# Side-chain replacements in a nanobody against acylphosphatase

The target was acylphosphatase from Candidatus Parcubacteria bacterium: MKRLTLKIYGDVQNVFFRQNVLEVAKRLQLTGWVRNDKDGCVSVVAEGEEDKLIELLGYCSEGPKMSVVEDVVEKWEHIKSNKFEEFKIMY

The starting nanobody, numbered sequentially like the target, was: DVQLVESGGGLVQPGGSLRLSCAYSGSSSSKYDVDWYRQAPGKERELVAGILSLELLGADSTNYADSVKGRFTISRDSAKNTVYLQMNSLKPEDTAVYYCNAELPTSYSSYDYWGQGTQVTVSS

Folding the sequences together gives this model.
Amino acid sequence: MKRLTLKIYGDVQNVFFRQNVLEVAKRLQLTGWVRNDKDGCVSVVAEGEEDKLIELLGYCSEGPKMSVVEDVVEKWEHIKSNKFEEFKIMY
Amino acid sequence: DVQLVESGGGLVQPGGSLRLSCAYSGSSSSKYDVDWYRQAPGKERELVAGILSLELLGADSTNYADSVKGRFTISRDSAKNTVYLQMNSLKPEDTAVYYCNAELPTSYSSYDYWGQGTQVTVSS
């Protein structure tokens, strides 16, 4: 079981980034959250199977059509069990 | 090795409050993911609340079991290496031994440590 934490830089807010991440994460059966940060970034915390987390990372690196993703800082951690029950948007 | 010391348990009347502490020893500035569990006699240990350190995002993330939402609050004092569980509006059903678990996730493995537990008894 892995945790993937992402900080996504670019023109990434107000382009439905969070809503699309939520939909992708639910399809991949990942738990965690996505948030707009005050510095203009989008943050993601996701837990689940590594193969599914890699798919989520790939999506976030491209971003939705109206976004411009300039950089993605990622952190991978090995965890014993899920700490989240669902995937949600955090405000 | 990391040592965990729970404290703050005791006997309290229904509707009362207690604050549990989980102090974890260690010279590192590492932030642990800390969960509180509880176990009543003859029952399985259950998750009560957790607090995750998300250093990349500069924030902690908290979660609670449905049975304690709105009554219990988890918090961390990083300067003291201590996690607190504030328990309000206590009910007889909250009677249990409360354990803290500290997990240090790494890129290769995850290590966790358990305290010995502290008894909470809610009785009139």

All structures and outcomes were obtained by computation, and none was measured experimentally.

## CDR3 and CDR2 against the target's strands

The first trial made the replacement P105Y in CDR3, after which predicted binding was worse than that of the starting design, the initial baseline. Pro105 had rested against target Glu77, whereas the variant could not be placed reliably on the target. The aromatic ring may have been too bulky for this site.

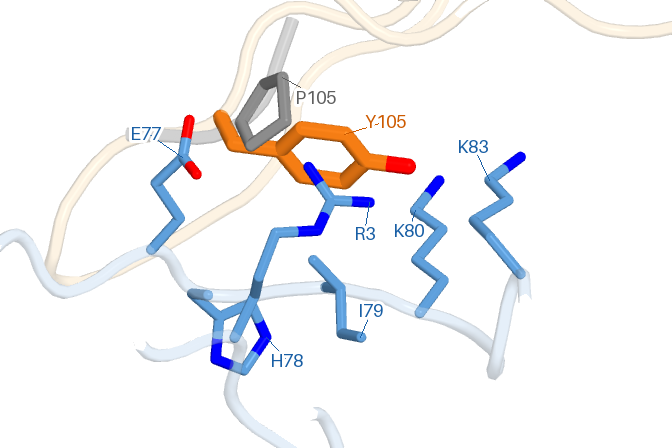
P105Y near target Glu77, His78 and Ile79, with the old side chain in gray, the new one in orange and target residues in blue. Only one of the repeated predictions is pictured each time, with dashes for its possible hydrogen bonds; a bond that most other predictions lack is treated as absent in the text.

Following L57A in CDR2, the nanobody was predicted to bind more weakly. Leu57 had lain across target Thr5, Trp33 and Ser43, and with alanine no dependable binding mode emerged. A methyl group was probably too small to cover this surface.

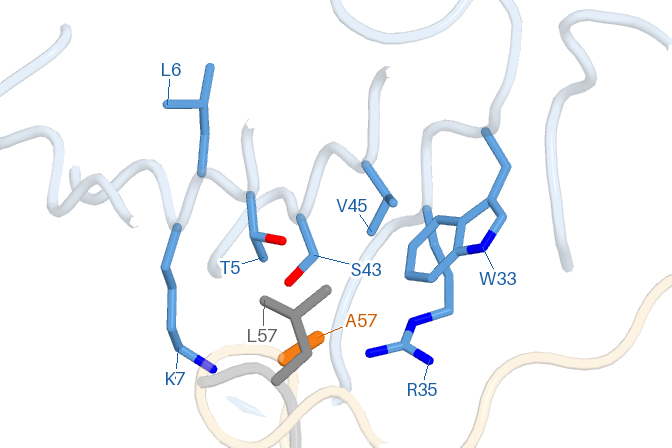
L57A beside target Thr5, Trp33 and Ser43.

With Y108S in CDR3, the modelled association seemed to hold. Tyrosine and serine alike only grazed target His78, suggesting that the ring contributed little. The baseline was kept.

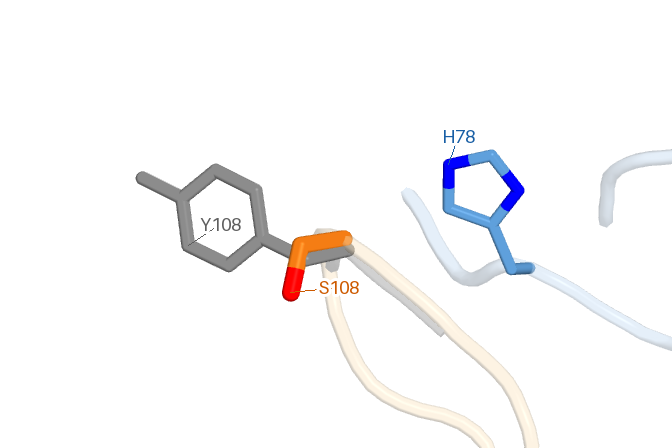
Y108S beside target His78.

The paired replacements L54I in CDR2 and T106F in CDR3 were predicted to weaken binding. Leu54 had contacted target Trp33 and Val45, and Thr106 had shared a backbone hydrogen bond with target His78. The variant's position on the target was uncertain, and this trial could not assign the loss to either replacement.

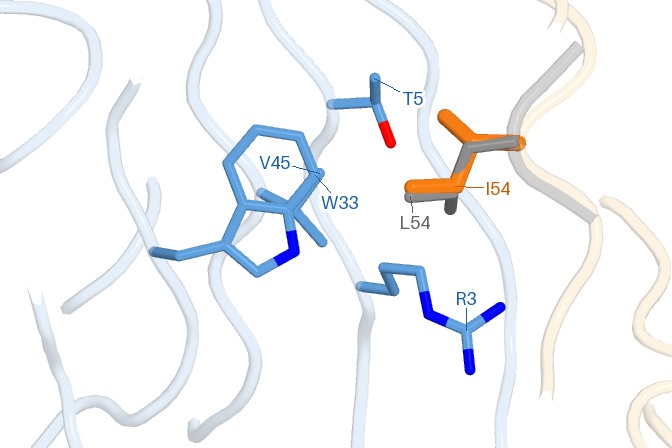
L54I beside target Trp33 and Val45.

Computed binding after T106I alone was on par with the baseline. The hydrogen bond to target His78 survived the loss of the threonine hydroxyl, as expected of a bond between main-chain atoms.

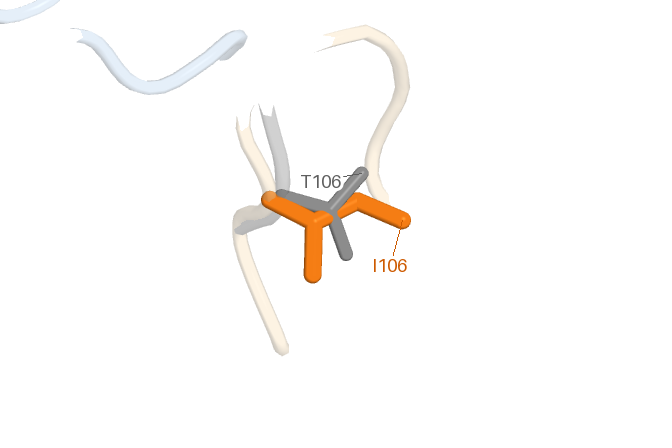
T106I, with no target residue near enough to be drawn.

Following T106S, the nanobody was expected to bind as strongly as before. The same backbone bond to target His78 persisted, so this position appeared to accept both a smaller polar side chain and an aliphatic one. None of the replacements so far was carried forward.

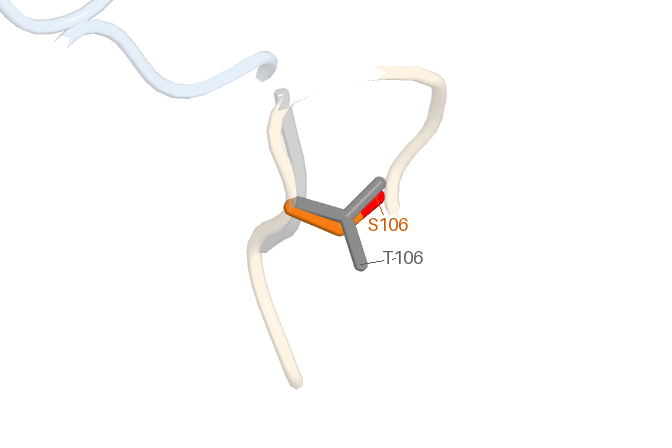
T106S, with no target residue within drawing range.

## Target Lys83 and the neighbouring strands

With D35N in CDR1, the modelled association seemed to improve. Asp35 had formed a salt bridge with Lys83 in a target loop, whereas the neutral asparagine simply lay against it. Nanobody Leu47 and Asn63 also gained packing on that lysine, and Asp66 gained a backbone hydrogen bond to target Glu85, although Leu54 lost contact with target Val45. Removing the charge may have let the loop settle against more of the nanobody. This variant became the baseline.

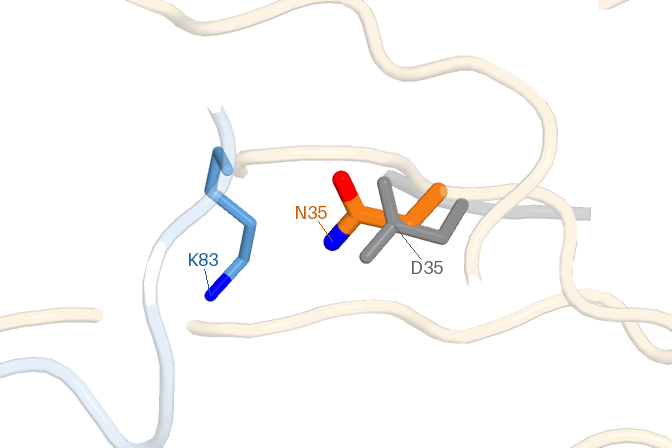
D35N beside target Lys83.

In the next trial, L52I in CDR2 was predicted to leave binding essentially unchanged. In the new baseline, Leu52 touched target Lys83 and Phe84, and isoleucine additionally reached target Arg3. Nanobody Leu54 regained target Val45, but Tyr108 lost a backbone hydrogen bond to target His78. These changes may have offset one another, and the variant was not adopted.

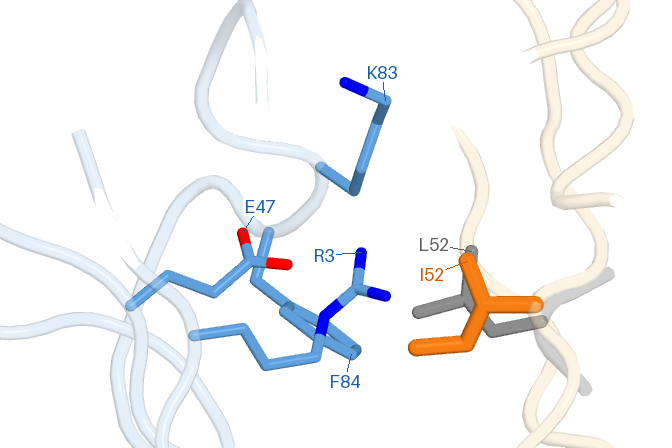
L52I among target Arg3, Lys83 and Phe84.

Predicted binding after P105A was comparable to that of the baseline. Alanine kept proline's contact with target Glu77 but not one with Ile79, and the bond from nanobody Tyr108 to target His78 was again lost. The rigid proline ring thus seemed dispensable, although the baseline stayed as it was.

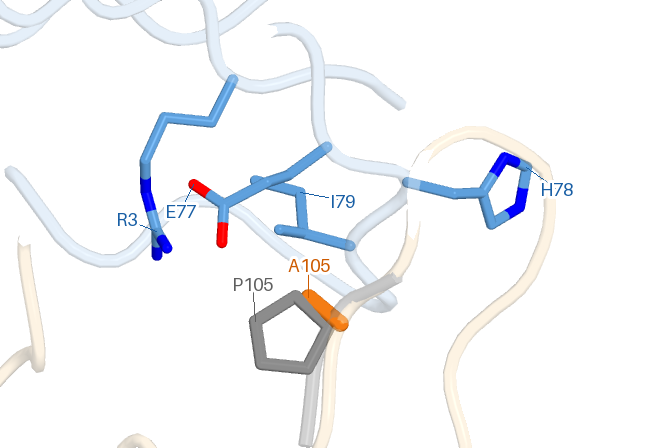
P105A near target Glu77, His78 and Ile79.

Following L57W, the nanobody was predicted to bind far more weakly. Leucine had fitted against target Thr5, Trp33 and Ser43, but tryptophan yielded no convincing complex and was discarded. Together with the alanine result, this suggested that the site called for a nonpolar side chain of intermediate size.

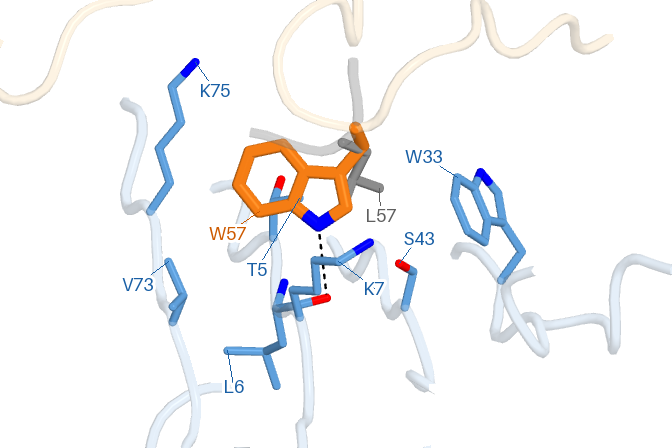
L57W among target Thr5, Lys7, Trp33 and Ser43.

With L52I and P105L together, the computed association seemed to improve. Ile52 added target Arg3 to the contacts with Lys83 and Phe84, while Leu105 kept target Glu77 and gave up Ile79. Nanobody Asn35 exchanged its packing on target Lys83 for a hydrogen bond, Leu54 recovered target Val45, and Ser107 gained a backbone hydrogen bond to target Lys2. In the framework, Ser61 no longer packed against target Trp33, and Asn63 lost its bond to the backbone of target Lys83.

Because L52I alone had been neutral, the gain probably arose from Leu105 or from the combination, but P105L was not tested separately. Both replacements entered the baseline.

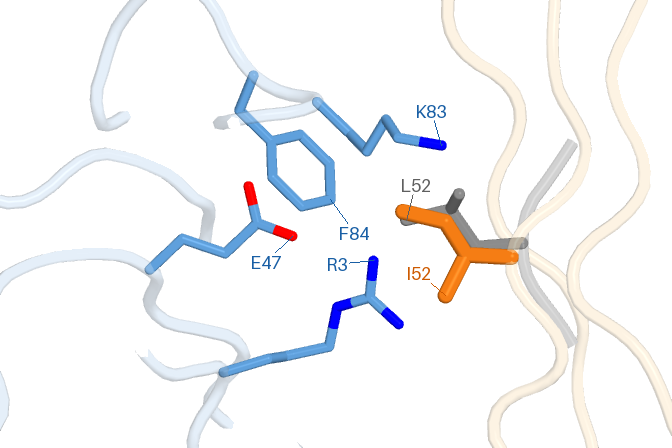
L52I beside target Arg3, Glu47, Lys83 and Phe84.

The replacement I52E was then predicted to weaken binding. Glutamate still touched target Arg3 and Lys83, without forming a salt bridge to either, and it lost target Phe84. Despite its basic neighbours, the site appeared to prefer the nonpolar packing of leucine or isoleucine, and Ile52 was retained.

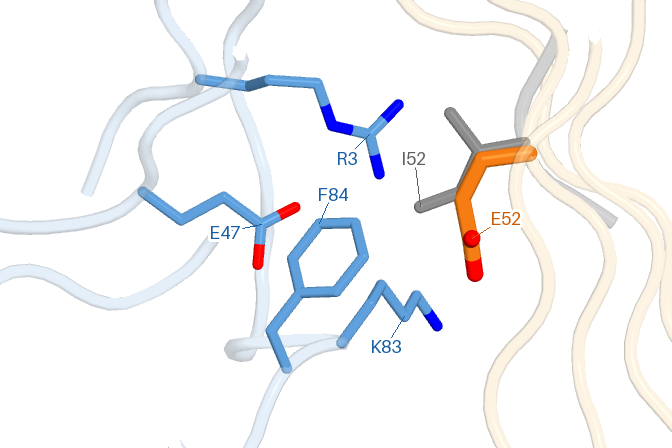
I52E among target Arg3, Glu47, Lys83 and Phe84.

## CDR2, CDR1 and the surface around target Arg3 and Thr5

Computed binding after L56T in CDR2 was level with the baseline. Leu56 had contacted target Thr5 and Val73, whereas the shorter threonine reached only Thr5. The Val73 contact therefore seemed to matter little, though leucine remained in the baseline.

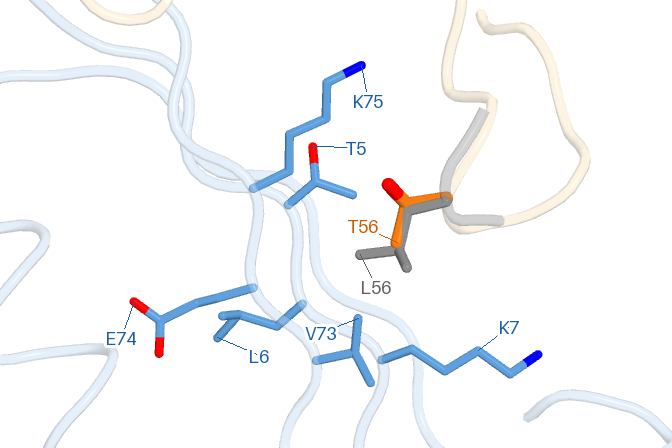
L56T near target Thr5 and Val73.

Following G58E in CDR2, the nanobody was predicted to bind more strongly. Neither glycine nor glutamate made a persistent contact with the target, so the contacts did not explain the gain. Replacing a flexible glycine may have steadied the loop, but this remained conjecture. The replacement was carried forward.

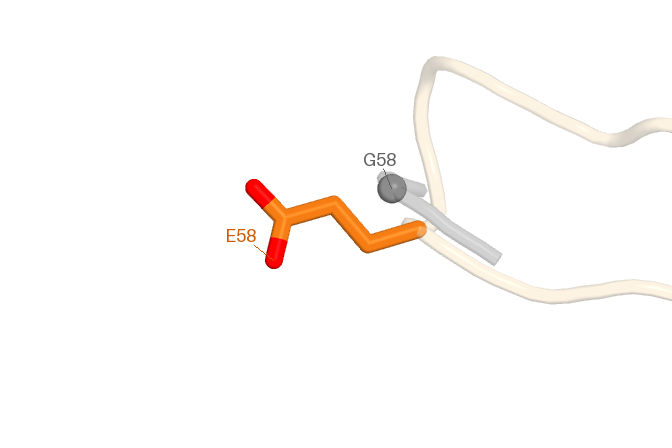
G58E, with no target residue close enough to appear.

With D33Y in CDR1, the modelled association seemed to deteriorate sharply. Nanobody Asp33 had formed a salt bridge with target Arg3, and the tyrosine variant had no well-defined placement. Lost charge, added bulk or both could have been responsible, and aspartate was kept.

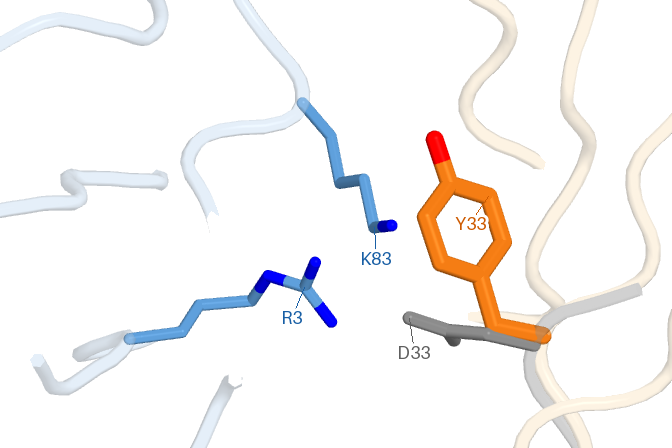
D33Y near target Arg3 and Lys83.

Tested alone, L54I was predicted to weaken binding and was not adopted. Isoleucine touched the same target residues as leucine, Trp33 and Val45, so no lost contact accounted for the result. Its branch point, closer to the backbone, may have fitted this surface less well.

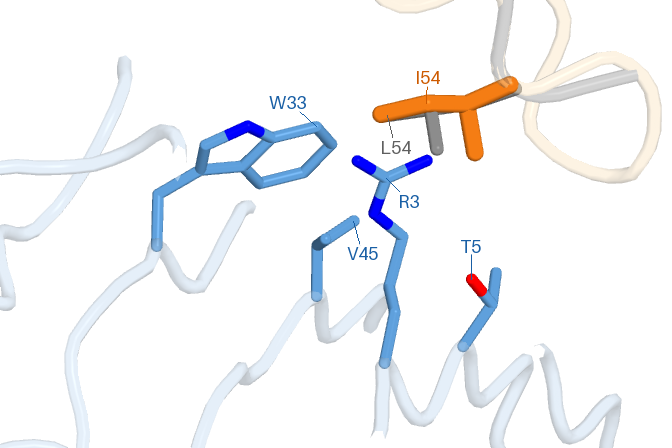
L54I among target Arg3, Thr5, Trp33 and Val45.

## The interface as a whole

The best design combined D35N, L52I, G58E and P105L. Its predicted binding was far better than that of the starting nanobody, although its interface was modelled with only moderate confidence.

Its sequence was: DVQLVESGGGLVQPGGSLRLSCAYSGSSSSKYDVNWYRQAPGKERELVAGIISLELLEADSTNYADSVKGRFTISRDSAKNTVYLQMNSLKPEDTAVYYCNAELLTSYSSYDYWGQGTQVTVSS

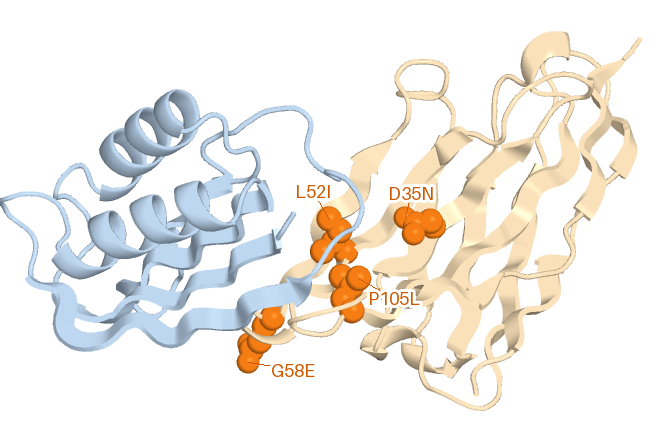
The final complex, with the target in pale blue, the nanobody in pale orange and the side chains that differ from the start as orange spheres.

In this model, CDR2 covered the target's strands around Thr5, Trp33 and Val45, while CDR3 met target His78 backbone to backbone. Nanobody Glu103, Asp112 and Lys69 formed salt bridges with target Lys83, Lys80 and Glu85, respectively, though no trial tested them.

The predictions favored a binder with closely fitted aliphatic side chains in CDR2: leucine at 54 and 57, against target Trp33, and isoleucine or leucine at 52, against target Phe84. In CDR1 they favored aspartate at 33, opposite target Arg3, but neutral asparagine at 35, opposite target Lys83, so not every salt bridge was worth keeping. Glutamate was preferred to glycine at 58, and leucine at 105 was favored in the company of Ile52. Positions 56, 106 and 108 tolerated the single replacements tried. The changes to avoid, by these predictions, were large aromatic residues at 33, 57 or 105, alanine at 57, glutamate at 52 and even the conservative exchange to isoleucine at 54.